Mutating a nanobody against ribosomal protein bS20

The target is small ribosomal subunit protein bS20 from Planctomycetota.

Target sequence: MPNTKSAEKRLRQNHDRRAQNRIVRTILRNQIRRVRAAAAAGEHEQAEAECRIANKKLDQAKAKNIIHANKASRLKSRLQSMLKRAKQAA

Starting nanobody, numbered sequentially: QVQLVESGGGLVQPGGSLRLSCAASGFSISNHYMIWVRQAPGKGPEWIAYIDPQGNRYRDDSTKGRFTISRDNAKNTLYLQMTSLKPEDTALYYCARFSLRPGKIEYRGPGTQVTVSS

Here is the predicted structure of the unmutated complex.
């Protein structure tokens, strides 16, 4: 007879891990939105400060395998390019 | 020692409102990501809303704007204002301190039951 308690424990742990990873992804998305909003409002110093926070959080998520390294690098590059364009348009 | 204690749950009719409280001790809630999570029987946990360390508030779209997170730093208490409650909102609601390092819930309370039923 298979160990039903062990199977139930693994299912609960998987549900918890998925929920926590969703929270991390949501926090990242919201931080990126803050960078974009500051840049769009012409608040370049604030946008750069928020971008530094976003980059740190992207590195943390990459280290935990919540996002792929290529995605983290691509997002960091896109944010930097967006900040550069926003400054030039001002 | 960190402790989180929820209150304010109960039985409420559809369309009703409840305000949940989460009293924290052993740390200051103003320095952390604080979240509300719910879990219905047989389902995985579902985050609802969070406040970041800077005080910005965020909520999941699944509740259609019916739930609002807030905090009172002087009382070290987190709140969830719930309105237009529906039977599908029936769940155990708990608050938690979340850390991006390591991307986990560090501490949670035992939760308070919310039951929405005629």
């Amino acid at each position: 007879m298979p160990n039903t308690k062990s199977a139930e424990k693994r299912l609960r742990q998987n549900h918890d891990r998925r929920a926590q990873n969703r929270i991390v992804r949501t926090i990242l998305r919201n931080q990126i939105r803050r960078v974009r909003a500051a840049a769009a409002a012409g608040e370049h110093e604030q946008a750069e400060a928020e971008c530094r926070i976003a980059n740190k959080k992207l590195d943390q998520a990459k280290a935990k395998n919540i996002i792929h390294a290529n995605k983290a690098s691509r997002l960091k590059s896109r944010l930097q390019s967006m900040l550069k364009r926003a400054k030039q348009a001002a | 020692q960190v402790q989180l204690v929820e209150s304010g749950g109960g039985l409420v009719q559809p369309g009703g409102s409840l305000r949940l409280s989460c009293a924290a001790s052993g740390f200051s809630i103003s320095n952390h990501y604080m979240i509300w999570v719910r879990q219905a029987p047989g389902k995985g946990p579902e985050w609802i809303a969070y406040i970041d360390p800077q005080g910005n508030r965020y909520r999941d779209d699944s509740t259609k704007g019916r739930f609002t997170i807030s905090r009172d730093n002087a009382k070290n208490t987190l709140y969830l204002q719930m309105t237009s409650l529906k039977p599908e909102d029936t769940a155990l609601y708990y608050c938690a301190r979340f850390s991006l390092r390591p991307g986990k819930i560090e501490y949670r309370g035992p939760g308070t039951q919310v039951t929405v039923s005629s």

All structures and binding effects here are computed by a model rather than measured.

What happens when the binder's CDR2 takes Tyr50→Val and Tyr58→Gln?

Result: The mutant is less likely to bind, by the model, so the starting design remains the current lead. Tyr50 lay against target Ile27 and hydrogen-bonded to target Asn30, which Tyr58 also touched. Without these rings, the binder cannot be placed reliably.

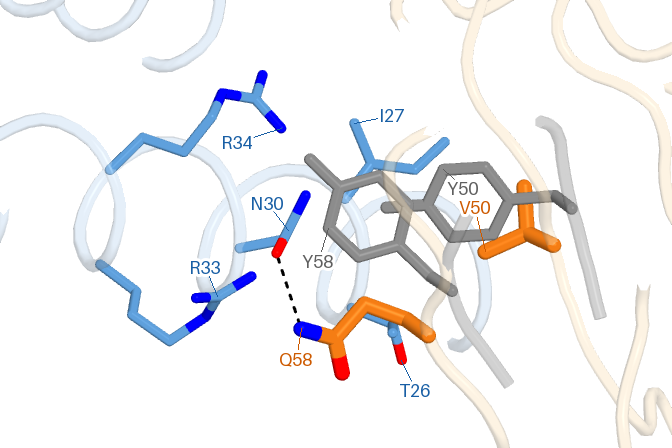
Tyr50→Val and Tyr58→Gln, with old side chains gray, new ones orange, and target residues including Ile27 and Asn30 blue. In every panel, a dashed line is a polar contact in that particular model; a bond that most other predictions lack is treated as absent in the text.

How do Arg101→Asn and Pro102→Glu fare in CDR3?

Result: They come out ahead in the prediction and are carried forward. Both old residues only grazed the target. Asn101 hydrogen-bonds to target Gln60, and the negative Glu102 forms a salt bridge with the positive target Lys64. Either could explain the gain.

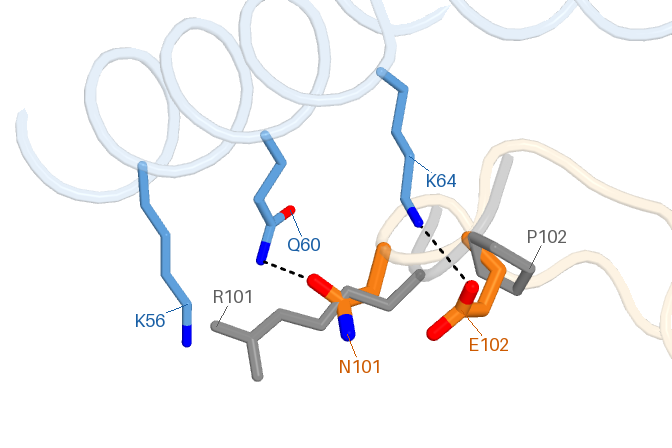
Arg101→Asn and Pro102→Glu near target Gln60 and Lys64.

What about Tyr58→Asn with Gly103→Asn in CDR3?

Result: The pair is computed to be unfavorable. Asn103 gains a hydrogen bond to target Asn21, but the shorter Asn58 hardly reaches target Asn30, and binder Glu102 loses its salt bridge.

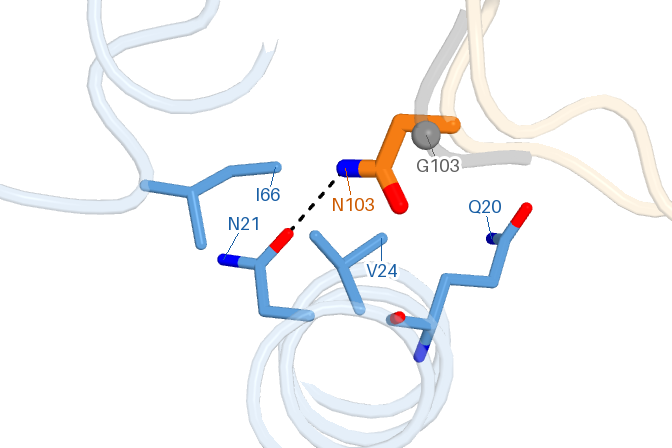
Gly103→Asn near target Gln20, Asn21 and Ile66.

What follows from Tyr50→Leu, Asn56→Gln and Lys104→Thr?

Result: Binding is predicted to weaken greatly. Gln56 keeps a hydrogen bond to target Arg34, and Thr104's backbone gains one to target Gln20. Leu50 still meets target Ile27 but has no hydroxyl for Asn30, while binder Phe98 and Leu100 slip off Ile27. These losses may outweigh the gains.

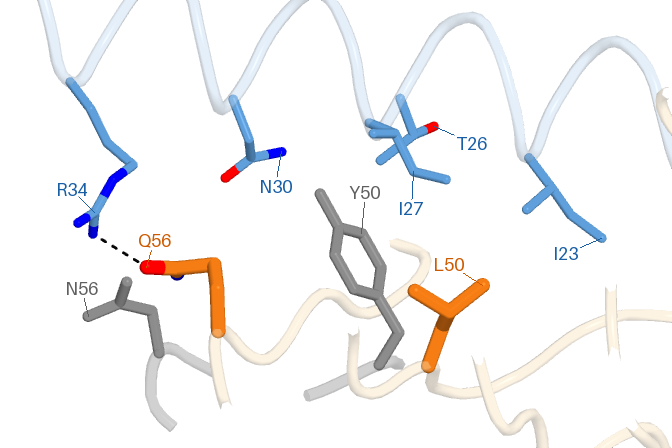
Tyr50→Leu and Asn56→Gln near target Ile27, Asn30 and Arg34.

How does Tyr58→Leu do alongside Phe98→Met in CDR3?

Result: This mutant falls far behind in the prediction. Leu58 still touches target Asn30. Phe98 spanned Gln20, Ile23, Val24 and Ile27 on a target helix, whereas Met98 reaches only Gln20 and Ile23, suggesting that a flexible chain covers this largely nonpolar patch less well.

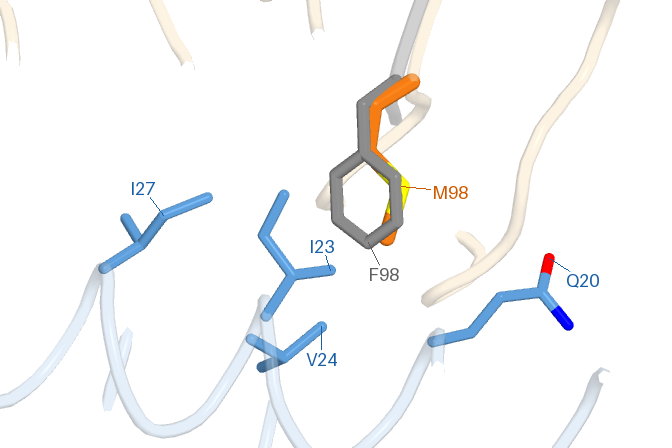
Phe98→Met near target Gln20, Ile23, Val24 and Ile27.

What do Asn56→Tyr in CDR2 and Leu100→Met in CDR3 bring?

Result: They are predicted to strengthen binding, and both join the current lead. Tyr56 rests against target Arg34, where asparagine made a hydrogen bond. Met100 keeps leucine's contacts with target Val24, Ile27 and Lys57 and extends to Leu28, perhaps because its longer chain reaches deeper.

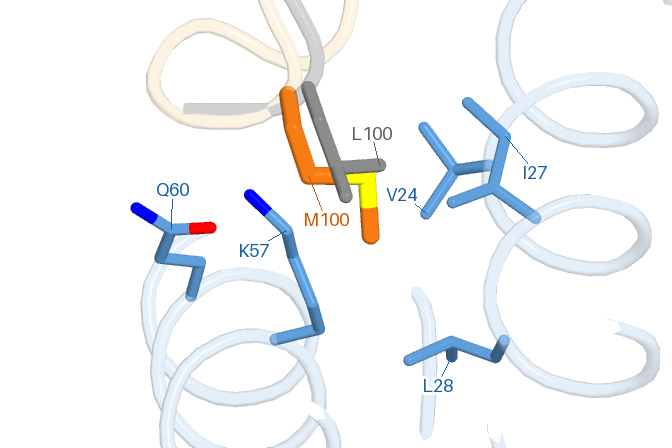
Leu100→Met near target Val24, Ile27, Leu28 and Lys57.

What if CDR3 takes Glu102→Trp and Ile105→Gln?

Result: The combination is predicted to be deleterious. Neither new residue holds a stable contact, so the salt bridge to target Lys64 and the backbone hydrogen bond from position 105 to target Gln20 both disappear.

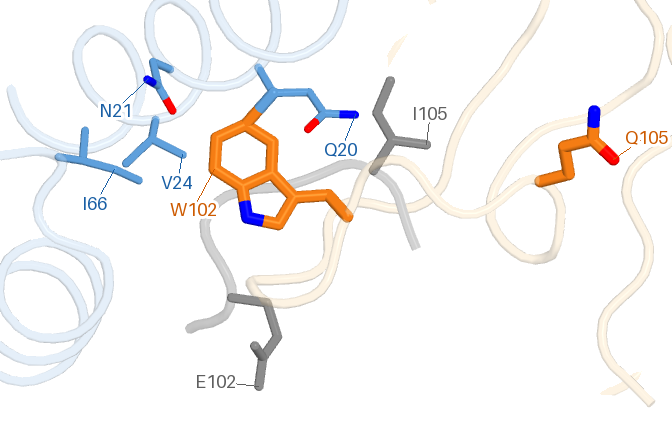
Glu102→Trp and Ile105→Gln near target Gln20 and Ile66, with the old binder overlaid on the new pose.

Where do Tyr33→Ile in CDR1, Tyr56→Glu and Gly103→Arg leave the binder?

Result: It is much less likely to bind, by the model. Glu56 pairs with target Arg34, and Arg103 hydrogen-bonds to target Asn21 and the Lys64 backbone. However, position 33 loses target Lys57, Glu102 loses its salt bridge, and framework Pro45 leaves target His15 and Ala19.

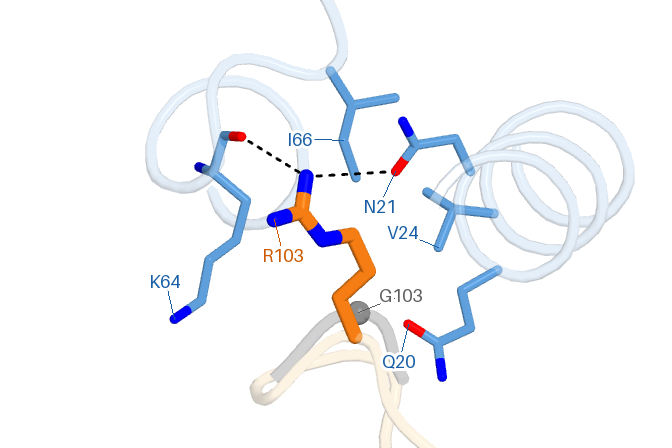
Gly103→Arg near target Asn21, Lys64 and Ile66.

How do Asn101→Arg, Gly103→Ala and Ile105→Leu compare?

Result: The set is computed to be favorable and enters the current lead. Positions 101 and 103 remain at the fringe. Leu105 keeps the backbone hydrogen bond to target Gln20 and settles against Gln20 and Ile23. Binder Ile35 now meets Ile23 too, and Pro45 reaches target Asp16. Closer packing may explain the gain, though no mutation is tested alone.

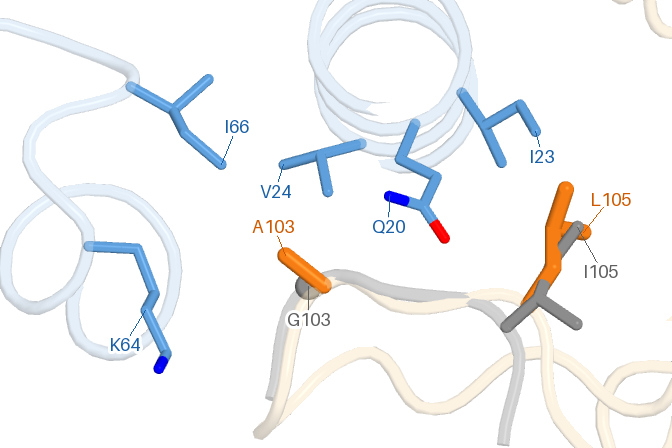
Ile105→Leu and Gly103→Ala near target Gln20, Ile23 and Ile66.

What is the effect of Met100→Gln, Glu102→Trp and Leu105→Glu?

Result: Predicted binding weakens sharply. Gln100 hydrogen-bonds to target Lys57 and Gln60 but leaves Val24 and Leu28. Glu105 gives up target Ile23 and the backbone bond to Gln20, and Trp102 offers target Lys64 no charge. The new polar contacts apparently cannot compensate.

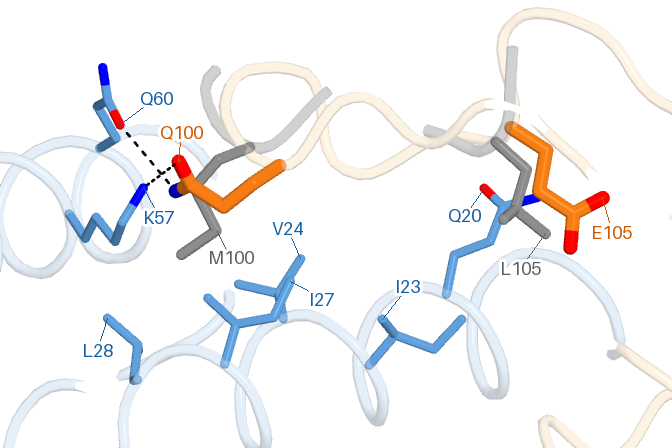
Met100→Gln and Leu105→Glu near target Ile23, Val24 and Lys57.

What happens with Tyr50→His and Tyr58→Val?

Result: The mutant comes out far behind in the prediction. His50 still touches target Ile27 and Val58 target Asn30, but the hydrogen bond from position 50 to Asn30 is gone. Histidine may be too short to replace the tyrosine hydroxyl.

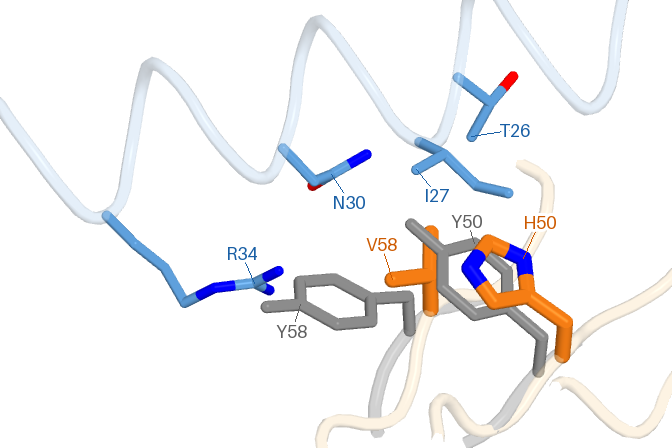
Tyr50→His and Tyr58→Val near target Ile27 and Asn30.

And Tyr33→Arg and Ile35→Glu in CDR1, together with Tyr56→Trp?

Result: These are predicted to be strongly deleterious. The binder adopts a different pose, where Arg33 pairs with target Glu50 but lies near the like-charged target Arg34, which Glu35 engages. Placing charges where the binder met target Ile27 and Ile23 may disfavor the original arrangement.

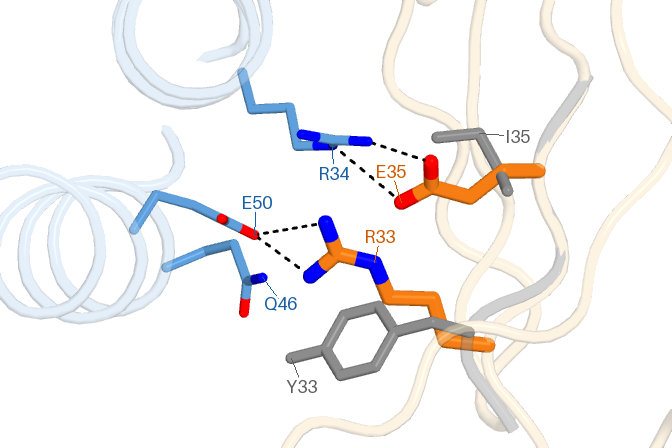
Tyr33→Arg and Ile35→Glu near target Arg34 and Glu50, with the old binder overlaid on the new pose.

How does CDR3 respond to Arg101→Gln and Leu105→Asn?

Result: The change is computed to be unfavorable. Position 101 stays peripheral. Asn105 preserves the backbone hydrogen bond to target Gln20 but loses leucine's packing against Gln20 and Ile23, which suggests that the side chain matters too.

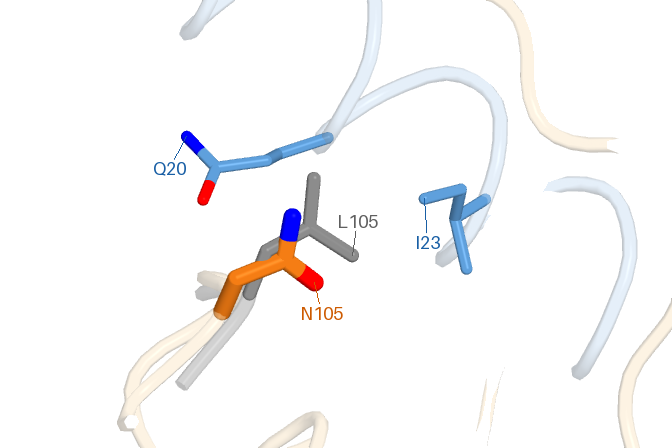
Leu105→Asn near target Gln20 and Ile23.

What do Tyr56→Gln and Met100→Tyr do?

Result: They are predicted to be roughly neutral, and the current lead stands. Gln56 loses tyrosine's hydrogen bond and packing with target Arg34. Tyr100 keeps methionine's contacts except target Leu28 and hydrogen-bonds to the target Lys57 backbone. The effects may be small or may cancel.

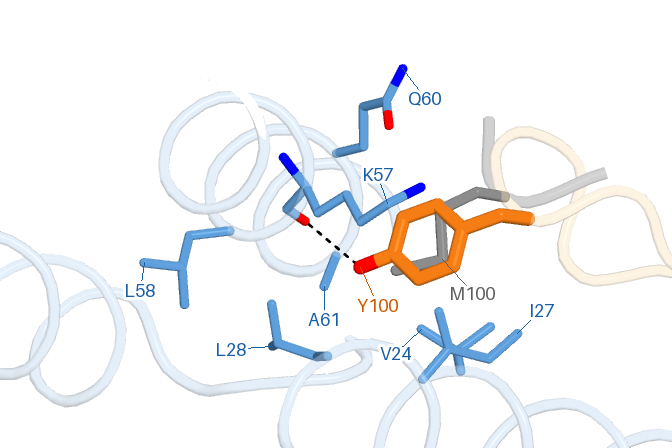
Met100→Tyr near target Val24, Leu28 and Lys57.

What about Tyr50→Trp, Tyr56→Leu and Phe98→Tyr?

Result: By the model, binding becomes far less likely. The old residues covered the target from Gln20 to Arg34, but the mutant has no dependable pose, so contacts cannot show which mutation is responsible.

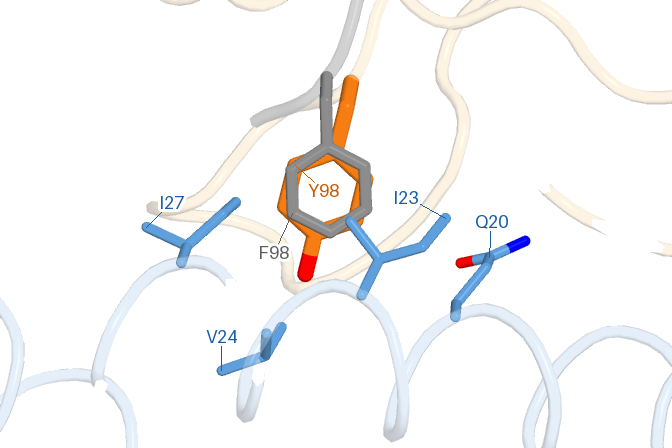
Phe98→Tyr near target Gln20, Ile23, Val24 and Ile27.

How do Tyr33→Glu and, in CDR2, Asp52→Ile fare?

Result: They come out about level in the prediction and are not kept. Glu33 trades packing against target Ile27 and Lys57 for a salt bridge with Lys57, while Ile52 leans on target Arg34, which aspartate only brushed.

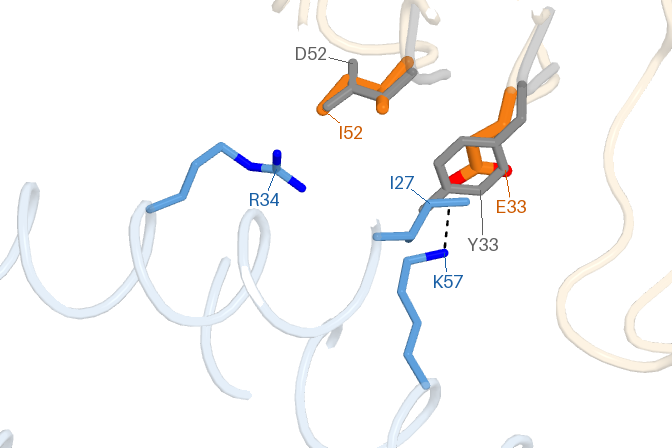
Tyr33→Glu and Asp52→Ile near target Ile27, Arg34 and Lys57.

What follows from Phe98→Tyr and Glu102→Gln?

Result: The pair is computed to be highly unfavorable. Tyr98 keeps target Val24 and Ile27 but loses Gln20 and Ile23, perhaps because its hydroxyl fits poorly. Gln102 resembles glutamate in shape but lacks the charge to pair with target Lys64.

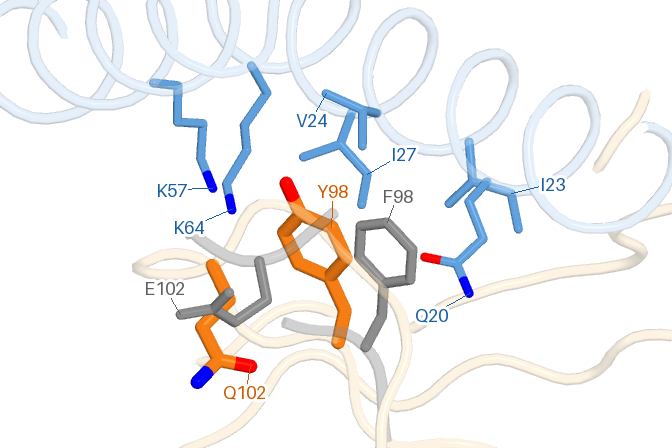
Phe98→Tyr and Glu102→Gln near target Ile23, Ile27 and Lys64.

The best design overall carries Asn56→Tyr, Leu100→Met, Pro102→Glu, Gly103→Ala and Ile105→Leu, with position 101 back at arginine. It comes out far ahead of the start in the prediction, with a confidently modelled interface.

Final sequence: QVQLVESGGGLVQPGGSLRLSCAASGFSISNHYMIWVRQAPGKGPEWIAYIDPQGYRYRDDSTKGRFTISRDNAKNTLYLQMTSLKPEDTALYYCARFSMREAKLEYRGPGTQVTVSS

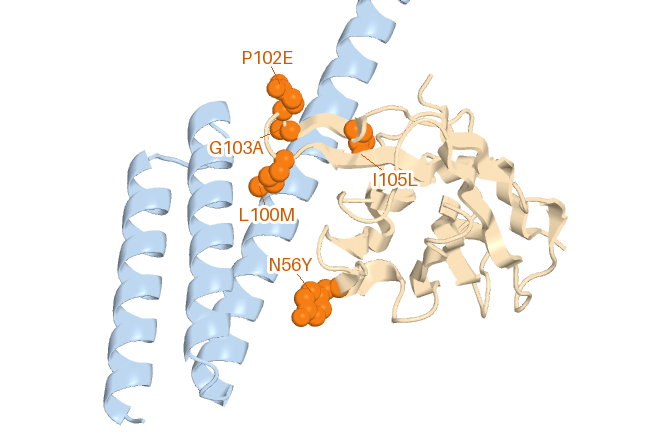
The final complex, with the target pale blue, the binder pale orange and side chains that differ from the start as orange spheres.

The predictions favor nonpolar cover for target Ile23, Val24, Ile27 and Leu28. The binder supplies it through Phe98, Met100 and Leu105, supported by Ile35 and framework Trp47, and tyrosine also appears tolerable at 100. Around this patch they favor tyrosines at binder positions 50 and 58 facing target Asn30 and at 56 facing target Arg34, plus a backbone hydrogen bond from 105 to target Gln20. Opposite charges complete the modelled interface, with binder Glu102 meeting target Lys64 and framework Arg108 meeting target Asp16.

The predictions disfavor mutants that replace binder Tyr50, Tyr58, Phe98 or Glu102, put polar side chains at 105, or go beyond a small residue at 103, although each such change is seen only alongside others. Positions 33 and 101 seem more permissive. Extra hydrogen bonds and salt bridges are generally not predicted to help when they cost existing nonpolar packing.